Substitutions in a minibinder against a Bacteroidota winged helix-turn-helix protein

The target was a winged helix-turn-helix domain-containing protein from Bacteroidota.

Target sequence: MKSAKPIKSLPDDLPDDVFMLGSILFNEQQKTLQIDENTIDLTGTETRVLRIFARQPNQTIERSRLQKEIWEDEGVIVGRSLDMFISKLRKKLETDASVNIVVIRGKGYKLEMGA

Starting binder sequence: SRERIRRILLRVVERYGLGEEEARRAFRRYAREARRAGWFDEEEAVEILEAIIAFGFGEEEGEEYLPEIDDMEDDALEWIAEDMAEYALALRRQ

Structure prediction before any mutation:
Amino acid sequence: MKSAKPIKSLPDDLPDDVFMLGSILFNEQQKTLQIDENTIDLTGTETRVLRIFARQPNQTIERSRLQKEIWEDEGVIVGRSLDMFISKLRKKLETDASVNIVVIRGKGYKLEMGA
Amino acid sequence: SRERIRRILLRVVERYGLGEEEARRAFRRYAREARRAGWFDEEEAVEILEAIIAFGFGEEEGEEYLPEIDDMEDDALEWIAEDMAEYALALRRQ
């Protein structure tokens, strides 16, 4: 009798610029999220923000650190839009309830992914 | 709700020692600068910011964005308001 075969590919074997966020496939190079058969485009800034979180899942990232990493402290206007980009990203990720960007009160944000 | 957003914004305005009309004018200028200087990747983001300001001061603009803004956490709305309040203080010093 044919036994169950092992998984031929593993989630941890993704290319460096591709991340699995729950059931959502984030492709940094293409600036896309793939959800089932649908592809959602990300803006350049949304991609840069999400990349930082995808590399540090389930970790609190300070708001000021996010702002600095994304905009390299390039002047008075940099970082004043971070919270708006977070809002946009949260909406684009909403199809998977196990993936959330949550506020850490008084500190910043965390990409939470279910176990 | 519009009431929640207004409460959050006016709390920040009061905490920063800004007059309400002073804050409204400065926050509108902040949004105009964001639009002119291309701070955002998409026009929709500026429109949402403008709606947040409108809701904070009891104005009718941007009703279509209310559900999206209402989904934002209090801390995020507060941080946005604080950014604008700091801008308002900088204008006062000029």

Every structure and binding effect described here was computed, and none was measured.

The first variant made Asp41Asn and Ala76Gly in the starting binder, which served as the baseline. Asp41, in a binder loop, had hydrogen-bonded to the side chain and backbone of target Thr45, while Ala76, in helix 5, had grazed target Asp83 and Tyr109. The pair was predicted to weaken binding greatly, and no reliable complex emerged. Glycine may have loosened the helix, or the loop may have missed its negative charge.

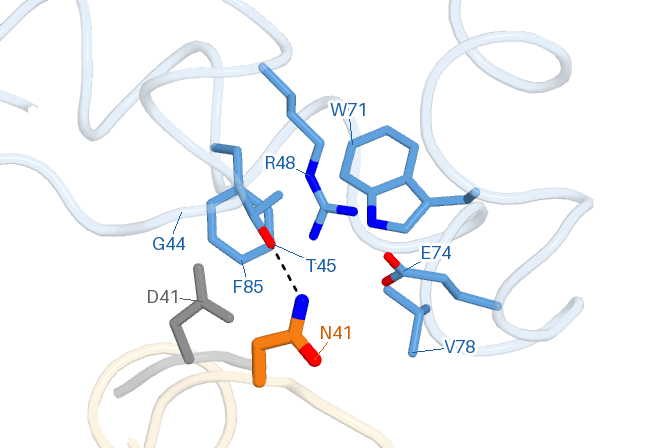
Binder Asp41Asn near target Gly44 and Thr45, with the old side chain in gray, the new one in orange and target residues in blue. Each close-up shows one of several predicted models, with close polar atoms joined by dashes; only those that persist from model to model count as bonds in the text.

Ala76Ile and Asp83Thr both altered binder helix 5. Ala76 had sat lightly against target Asp83 and Tyr109, and the binder's own Asp83 had formed a salt bridge with target Arg63 while lying near the like-charged target Asp83. This variant was predicted to be severely damaging. With no dependable structure to inspect, the likely causes were crowding by the branched isoleucine, loss of the salt bridge, or both.

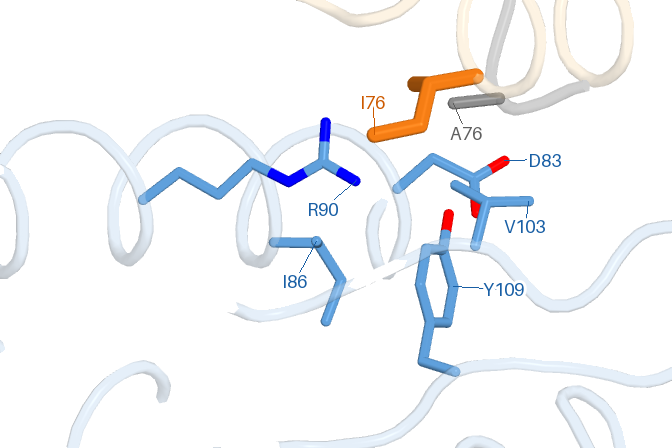
Binder Ala76Ile beside target Asp83, Ile86, Val103 and Tyr109.

Ile48Phe and Ile80Asn replaced binder isoleucines that had rested on target Met84 from helix 3 and on target Asp83 from helix 5, respectively. Much weaker binding was predicted, and the binder could not be placed with any certainty. An aromatic ring may have been too large at position 48, and asparagine, which is polar and favors helices poorly, may have undone the packing at position 80.

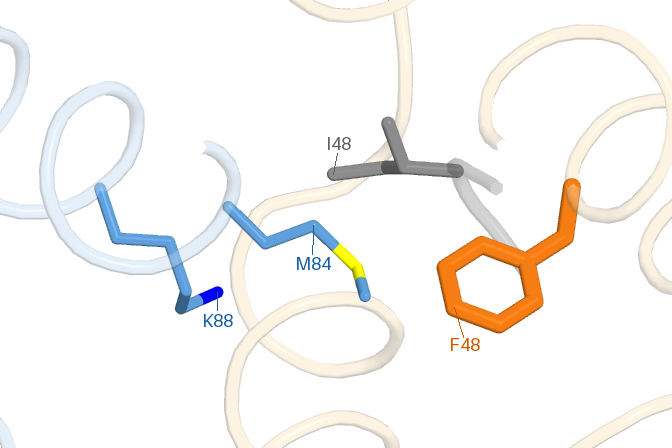
Binder Ile48Phe with target Met84 and Lys88.

The next variant combined Asp41Thr, at the binder residue hydrogen-bonded to target Thr45, with Glu68Asn in helix 4, where the glutamate had only brushed target Ser87, Lys88 and Lys91. Together they were predicted to be highly damaging. No clear binding mode remained. Both substitutions removed a negative charge, which may have reduced attraction to this lysine-bearing face of the target.

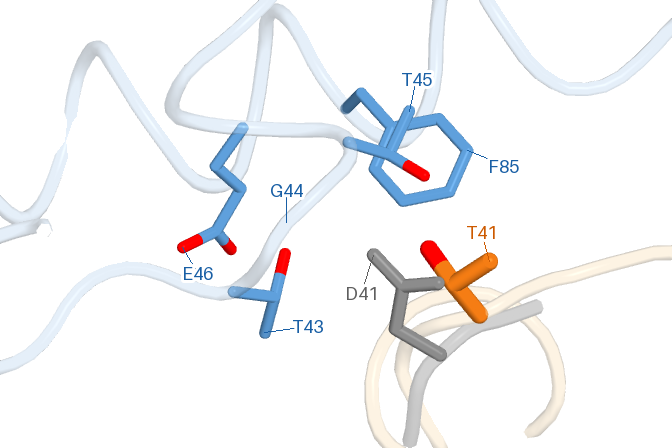
Binder Asp41Thr, overlaid on the baseline pose, near target Thr43, Thr45 and Glu46.

Met72His changed a binder loop residue that had leaned on target Ser87, and Asp75Trp changed a helix 5 residue that had lain against target Val103 and Arg105. They were predicted to weaken binding sharply, leaving the new contacts uncertain. Tryptophan plausibly fitted poorly where a small acid had neighbored an arginine, although the loss of the flexible methionine could also have mattered.

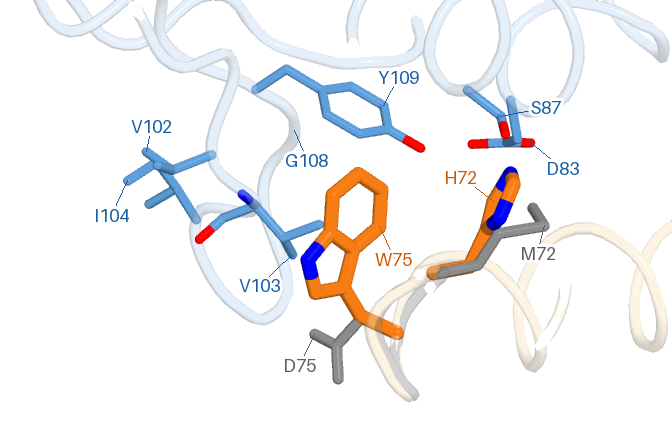
Binder Met72His and Asp75Trp, overlaid on the baseline pose, with target Ser87, Val103 and Tyr109.

Asp41Thr was then paired with Met72Gln, altering the binder's contacts with target Thr45 and Ser87. This combination was predicted to be very damaging and gave no trustworthy complex. Glutamine had roughly the reach of methionine but was more polar, and threonine lacked the aspartate's charge. Either difference could have been responsible.

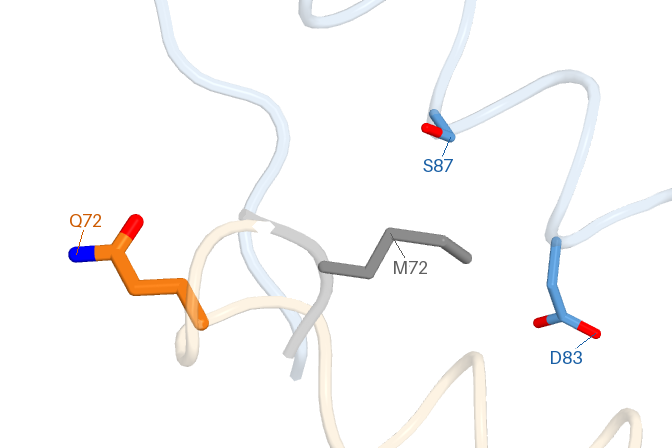
Binder Met72Gln, superimposed on the baseline pose, beside target Asp83 and Ser87.

Phe40Trp and Asp41Gly changed adjacent binder loop residues, the first of which had touched target Ser81 and the second target Thr45. The variant was predicted to weaken binding. Trp40 spread across target Arg80, Ser81 and Met84, but Gly41 made no lasting contact, and binder Asp75 came away from target Arg105. The larger ring apparently did not make up for a more flexible loop with no side chain at position 41, and it may have carried a cost of its own.

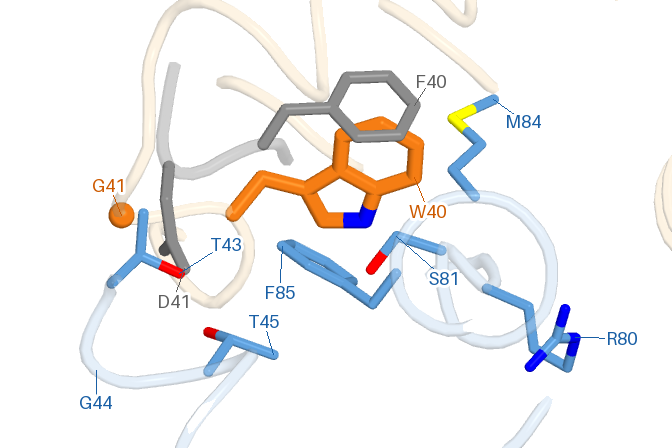
Binder Phe40Trp and Asp41Gly among target Thr45, Arg80, Ser81 and Met84.

Asp41Asn returned alongside Glu68Lys, replacing the binder acids that had bonded to target Thr45 and skimmed target Ser87, Lys88 and Lys91. The prediction was for far weaker binding, with no settled placement on the target. A lysine facing target lysines could have been repelled, but Asn41 had also been present in an earlier, similarly poor variant, so the cause remained open.

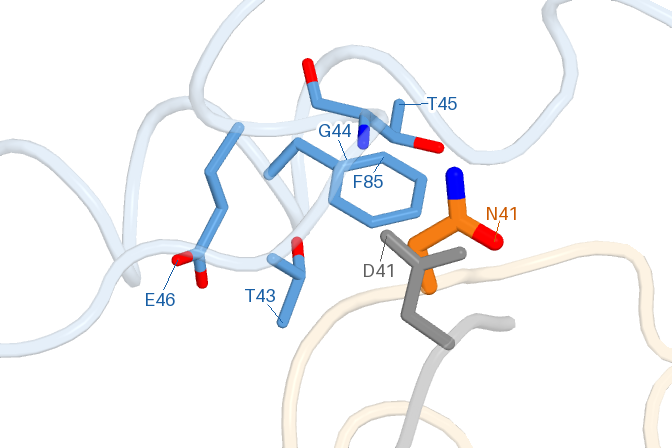
Binder Asp41Asn, overlaid on the baseline pose, with target Thr43, Gly44 and Thr45.

Glu42Asp shortened a binder loop acid that had touched target Thr43 and formed a salt bridge with target Lys88, close to target Glu46. It came with Trp79Phe in helix 5, where the indole had covered target Arg63, Val103 and the stretch from Gly106 to Tyr109. The pair was predicted to be damaging. Asp42 kept the salt bridge but left Thr43, and Phe79 reached only target Arg63 and Asp83. Binder Tyr30 gained a hydrogen bond to target Ser81, while binder Asp75 lost its contact with target Arg105. The smaller ring's retreat from the target's strands seemed the likeliest cost.

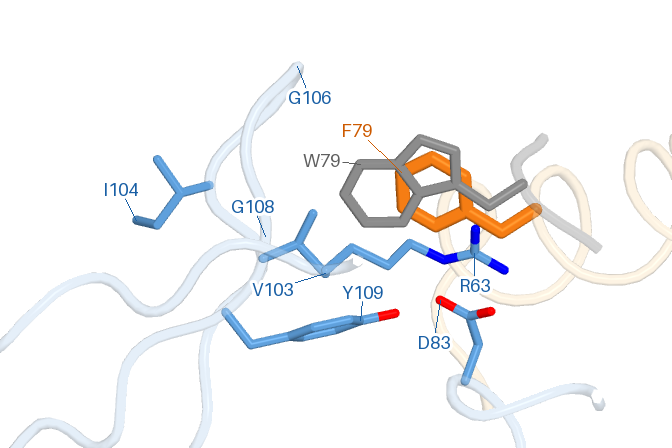
Binder Trp79Phe with target Arg63, Asp83, Val103 and Tyr109.

Trp79Thr and Asp83Tyr replaced that same binder tryptophan and the acid that had paired with target Arg63. They were predicted to weaken binding drastically, and the modelled complex was unreliable. Threonine was probably too small to cover the tryptophan's site, and tyrosine offered the arginine no opposite charge.

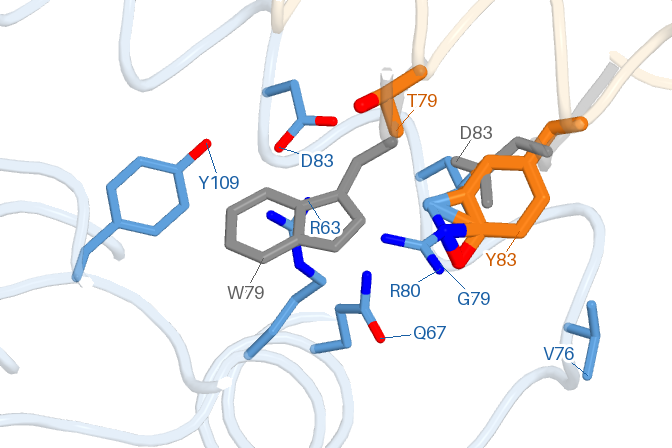
Binder Trp79Thr and Asp83Tyr near target Arg63, Gln67, Asp83 and Tyr109.

Glu14Arg reversed a charge in binder helix 1, at a position with no persistent target contact, and Glu42Asp again shortened the acid beside target Thr43, Glu46 and Lys88. This variant was predicted to strengthen binding and became the baseline, carrying both substitutions forward. Arg14 stayed out of the interface, and Asp42 kept the Lys88 salt bridge and its nearness to Glu46 while giving up Thr43. These contacts did not explain the gain. The result did suggest that Trp79Phe had been the harmful partner when Asp42 was first tried.

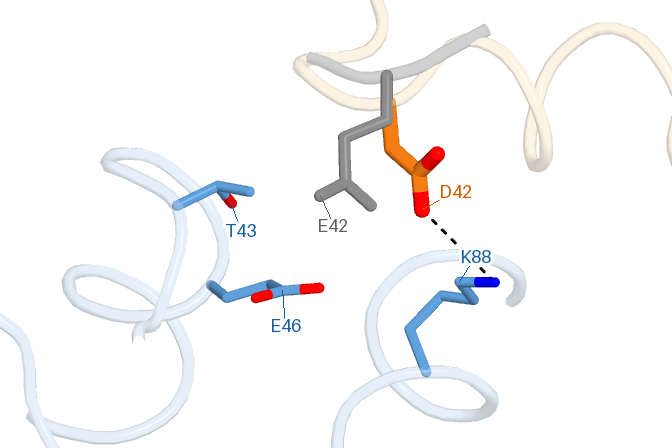
Binder Glu42Asp with target Thr43, Glu46 and Lys88.

Asp41Lys and Asp83Tyr were made on the new baseline. There, binder Asp41 had hydrogen-bonded to target Thr43, Gly44 and Thr45, and binder Asp83 had paired with target Arg63 and touched target Gly79. The substitutions were predicted to be severely damaging, and no credible bound arrangement was found. Lysine could not accept hydrogen bonds as a carboxylate did, and tyrosine could not keep the salt bridge, so both sites probably suffered.

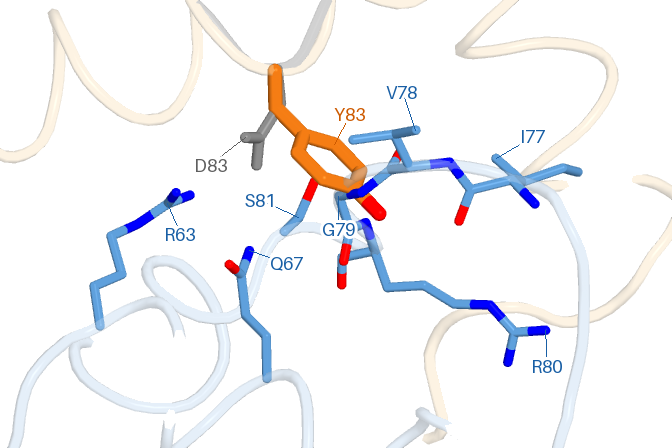
Binder Asp83Tyr, superimposed on the baseline pose, near target Arg63, Gln67 and Gly79.

Arg14Glu restored the original residue in binder helix 1, and Phe55Pro placed a proline in helix 3. Neither old residue had been in steady contact with the target. Binding was predicted to weaken greatly, and the binder's position became uncertain. Because Glu14 had been compatible with the starting complex, the proline was the stronger suspect, probably disrupting the helix that presented binder Ile48 to the target.

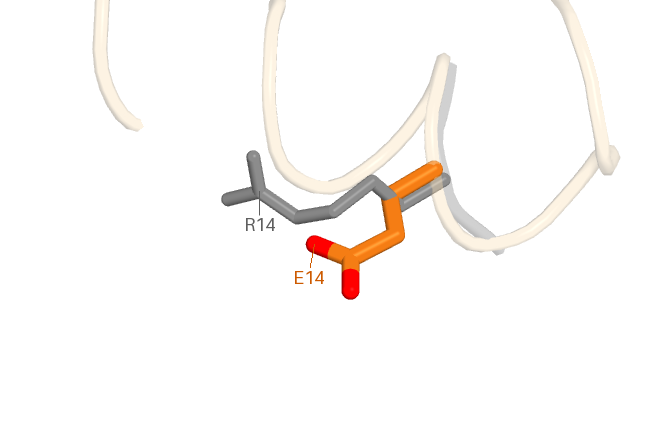
Binder Arg14Glu, overlaid on the baseline pose, with no target residue near enough to draw.

Glu44Asp shortened a binder helix 3 acid that had formed a salt bridge with target Lys88, while Glu68Lys reversed a charge that had just reached target Lys91. The variant was predicted to be tolerated, with binding about unchanged, and was not carried forward. Asp44 kept the salt bridge, Lys68 sat near the like-charged Lys88, and binder Asp71 gained a salt bridge with Lys91, perhaps offsetting the repulsion. This tolerance pointed to Asp41Asn as the main liability in its earlier pairing with Glu68Lys, though the baseline had since changed.

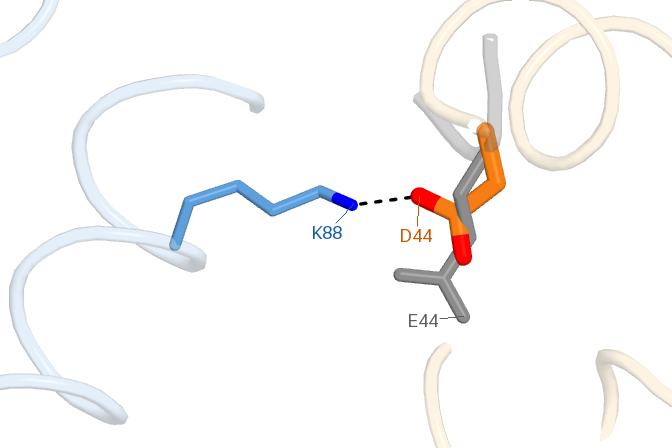
Binder Glu44Asp beside target Lys88.

Trp79Ser and Asp83Glu changed binder helix 5, where the tryptophan had spanned target Arg63, Asp83, Val103 and Gly106 to Tyr109, and the aspartate had met target Arg63 and Gly79. They were predicted to be highly damaging. Ser79 hydrogen-bonded to Arg63 and touched target Asp83, and Glu83 reached the backbone of target Ser81 and Leu82 but made no salt bridge. Binder Glu73 and Asp75 also slipped off target Val103 and Arg105, respectively. The new hydrogen bonds seemed a poor exchange for the indole's broad packing and the charge pair.

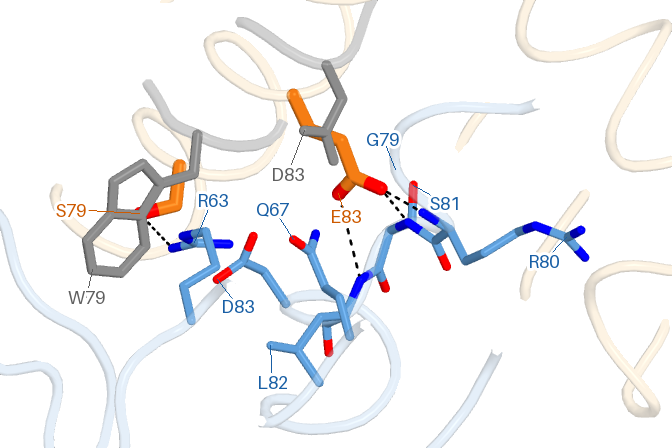
Binder Trp79Ser and Asp83Glu with target Arg63, Ser81, Leu82 and Asp83.

Trp39Asp replaced a binder loop residue that had lain against target Arg80, and Ile80His replaced a helix 5 residue that had contacted target Asp83 and Met84. A large loss of binding was predicted. Asp39 made no stable contact, and His80 retained only Met84. Binder Phe40 lost target Ser81 and Met84, and binder Asp41 lost its hydrogen bond to target Thr43. New contacts from binder Tyr30, Ala34 and Asp42 to target Val78, Gly79 and Thr43, respectively, did not compensate. The tryptophan may have held the loop in position, though its effect could not be separated from that of the more polar histidine.

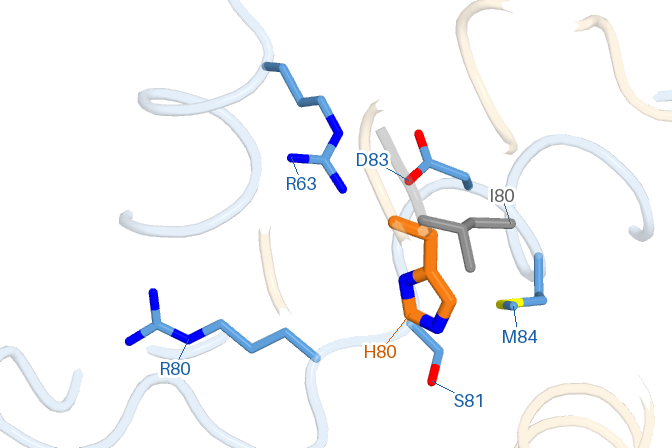
Binder Ile80His near target Arg63, Asp83 and Met84.

Ala45Ser added a hydroxyl in binder helix 3, where alanine had grazed target Met84, and Glu68Pro removed the helix 4 acid at the edge of target Lys91. The variant was predicted to be advantageous, and both substitutions joined the baseline. Ser45 lightly touched target Met84 and Lys88, while Pro68 had no steady contact. Elsewhere, binder Tyr30 hydrogen-bonded to the backbone of target Ser81, binder Ala76 settled against target Asp83, and binder Asp83 hydrogen-bonded to target Gln67. Binder Asp41 lost its bonds to target Gly44 and Thr45. The benefit may have come from a small shift in how the binder sat, which could not be assigned to either substitution alone.

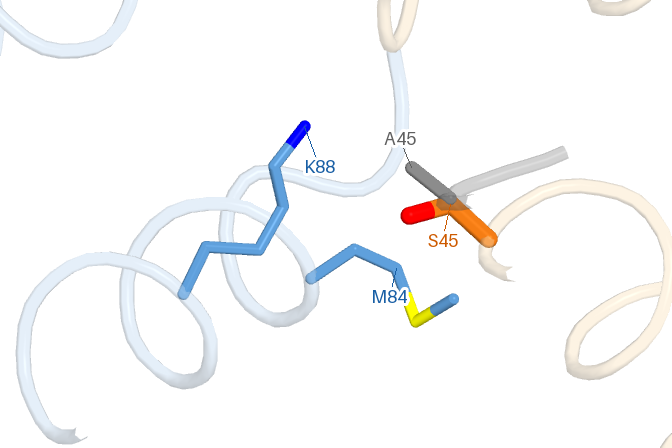
Binder Ala45Ser with target Met84 and Lys88.

Tyr16Phe in binder helix 1 and Ala37Arg in helix 2 changed residues that had no consistent contact with the target. They were predicted to weaken binding. Neither new side chain engaged the target. Binder Asp41 regained its bonds to target Thr45, but hydrogen bonds from binder Asp75 to the backbone of target Gly106 and from binder Asp83 to target Gln67 disappeared. An indirect effect on the seating of helix 5 was possible, but the substituted sites offered no explanation.

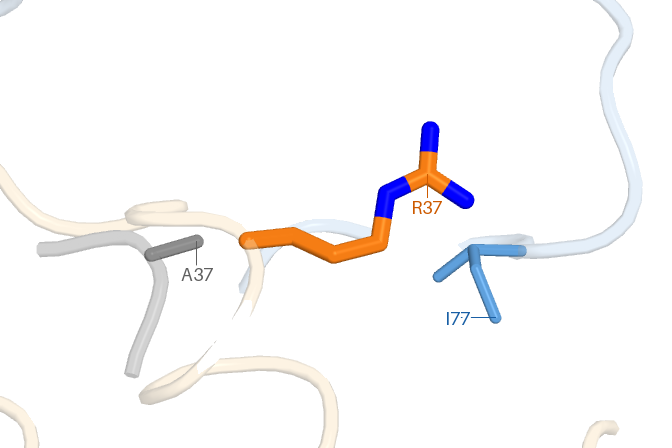
Binder Ala37Arg near target Ile77.

Phe40Leu replaced a binder loop residue whose ring had covered target Ser81, Met84 and Phe85 and whose backbone had bonded to target Lys88. With it, Asp83Glu lengthened the binder acid that had engaged target Arg63, Gln67, Gly79 and Ser81. The pair was predicted to be very damaging. Glu83 preserved the aspartate's contacts, whereas Leu40 kept only Phe85, and binder Tyr30 lost its bond to the Ser81 backbone. Hydrogen bonds gained from binder Asp41 to target Thr45 and from binder Ser45 to target Lys88 did not offset this. Lost aromatic packing was the likelier cause, although Glu83 had appeared only in poor variants and could not be cleared.

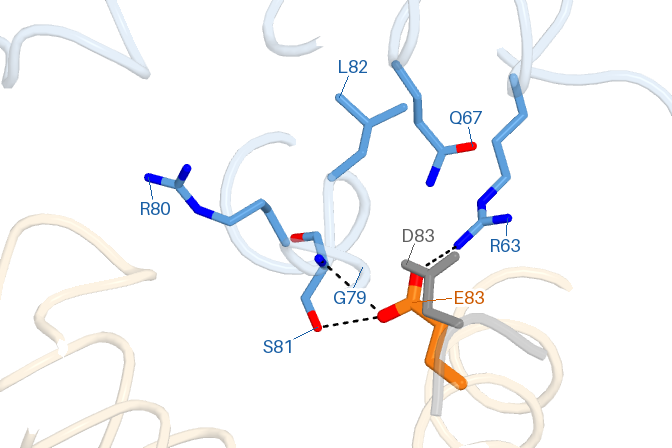
Binder Asp83Glu among target Arg63, Gln67, Gly79 and Ser81.

The best design overall carried Glu14Arg, Glu42Asp, Ala45Ser and Glu68Pro. It was predicted to bind far more strongly than the starting binder, and its interface was modelled with confidence.

Final binder sequence: SRERIRRILLRVVRRYGLGEEEARRAFRRYAREARRAGWFDDEESVEILEAIIAFGFGEEEGEEYLPPIDDMEDDALEWIAEDMAEYALALRRQ

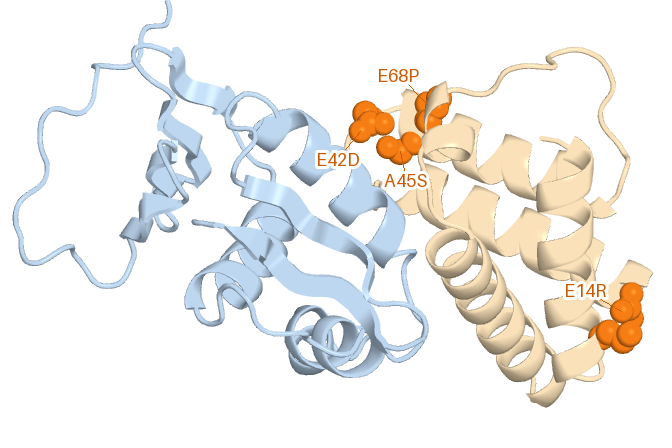
The whole final complex, with the target in pale blue, the binder in pale orange and the side chains that differ from the start as orange spheres.

The predictions favored a binder with large aromatic side chains at positions 79 and 40. Trp79 reached from target Arg63 and Asp83 across Val103 and Gly106 to Tyr109, and Phe40 covered target Ser81, Met84 and Phe85. Around them, the preferred design kept Trp39 against target Arg80, nonpolar Ile48, Met72 and Ile80 around target Met84, and a small Ala76 against target Asp83. It met the target's basic residues with acids, pairing binder Asp42 with Lys88, Glu73 with Arg90, Asp75 with Arg105 and Asp83 with Arg63, while binder Tyr30 hydrogen-bonded to the target loop at Gly79 and Ser81. Aspartate was also favored at binder position 41, since every variant replacing it fared worse, even though its bonds to target Thr45 were dispensable.

The predictions argued against shrinking the binder's interface aromatics, replacing its Asp41 or Asp83, making its nonpolar contacts polar, or putting proline in helix 3. There was more latitude at binder positions 14, 45 and 68, and for a shorter acid at 42 or 44. Because substitutions always came in pairs, these preferences for individual positions remained inferences. The predicted gains came from changes around or away from the main contacts that left the aromatic and charged anchors in place.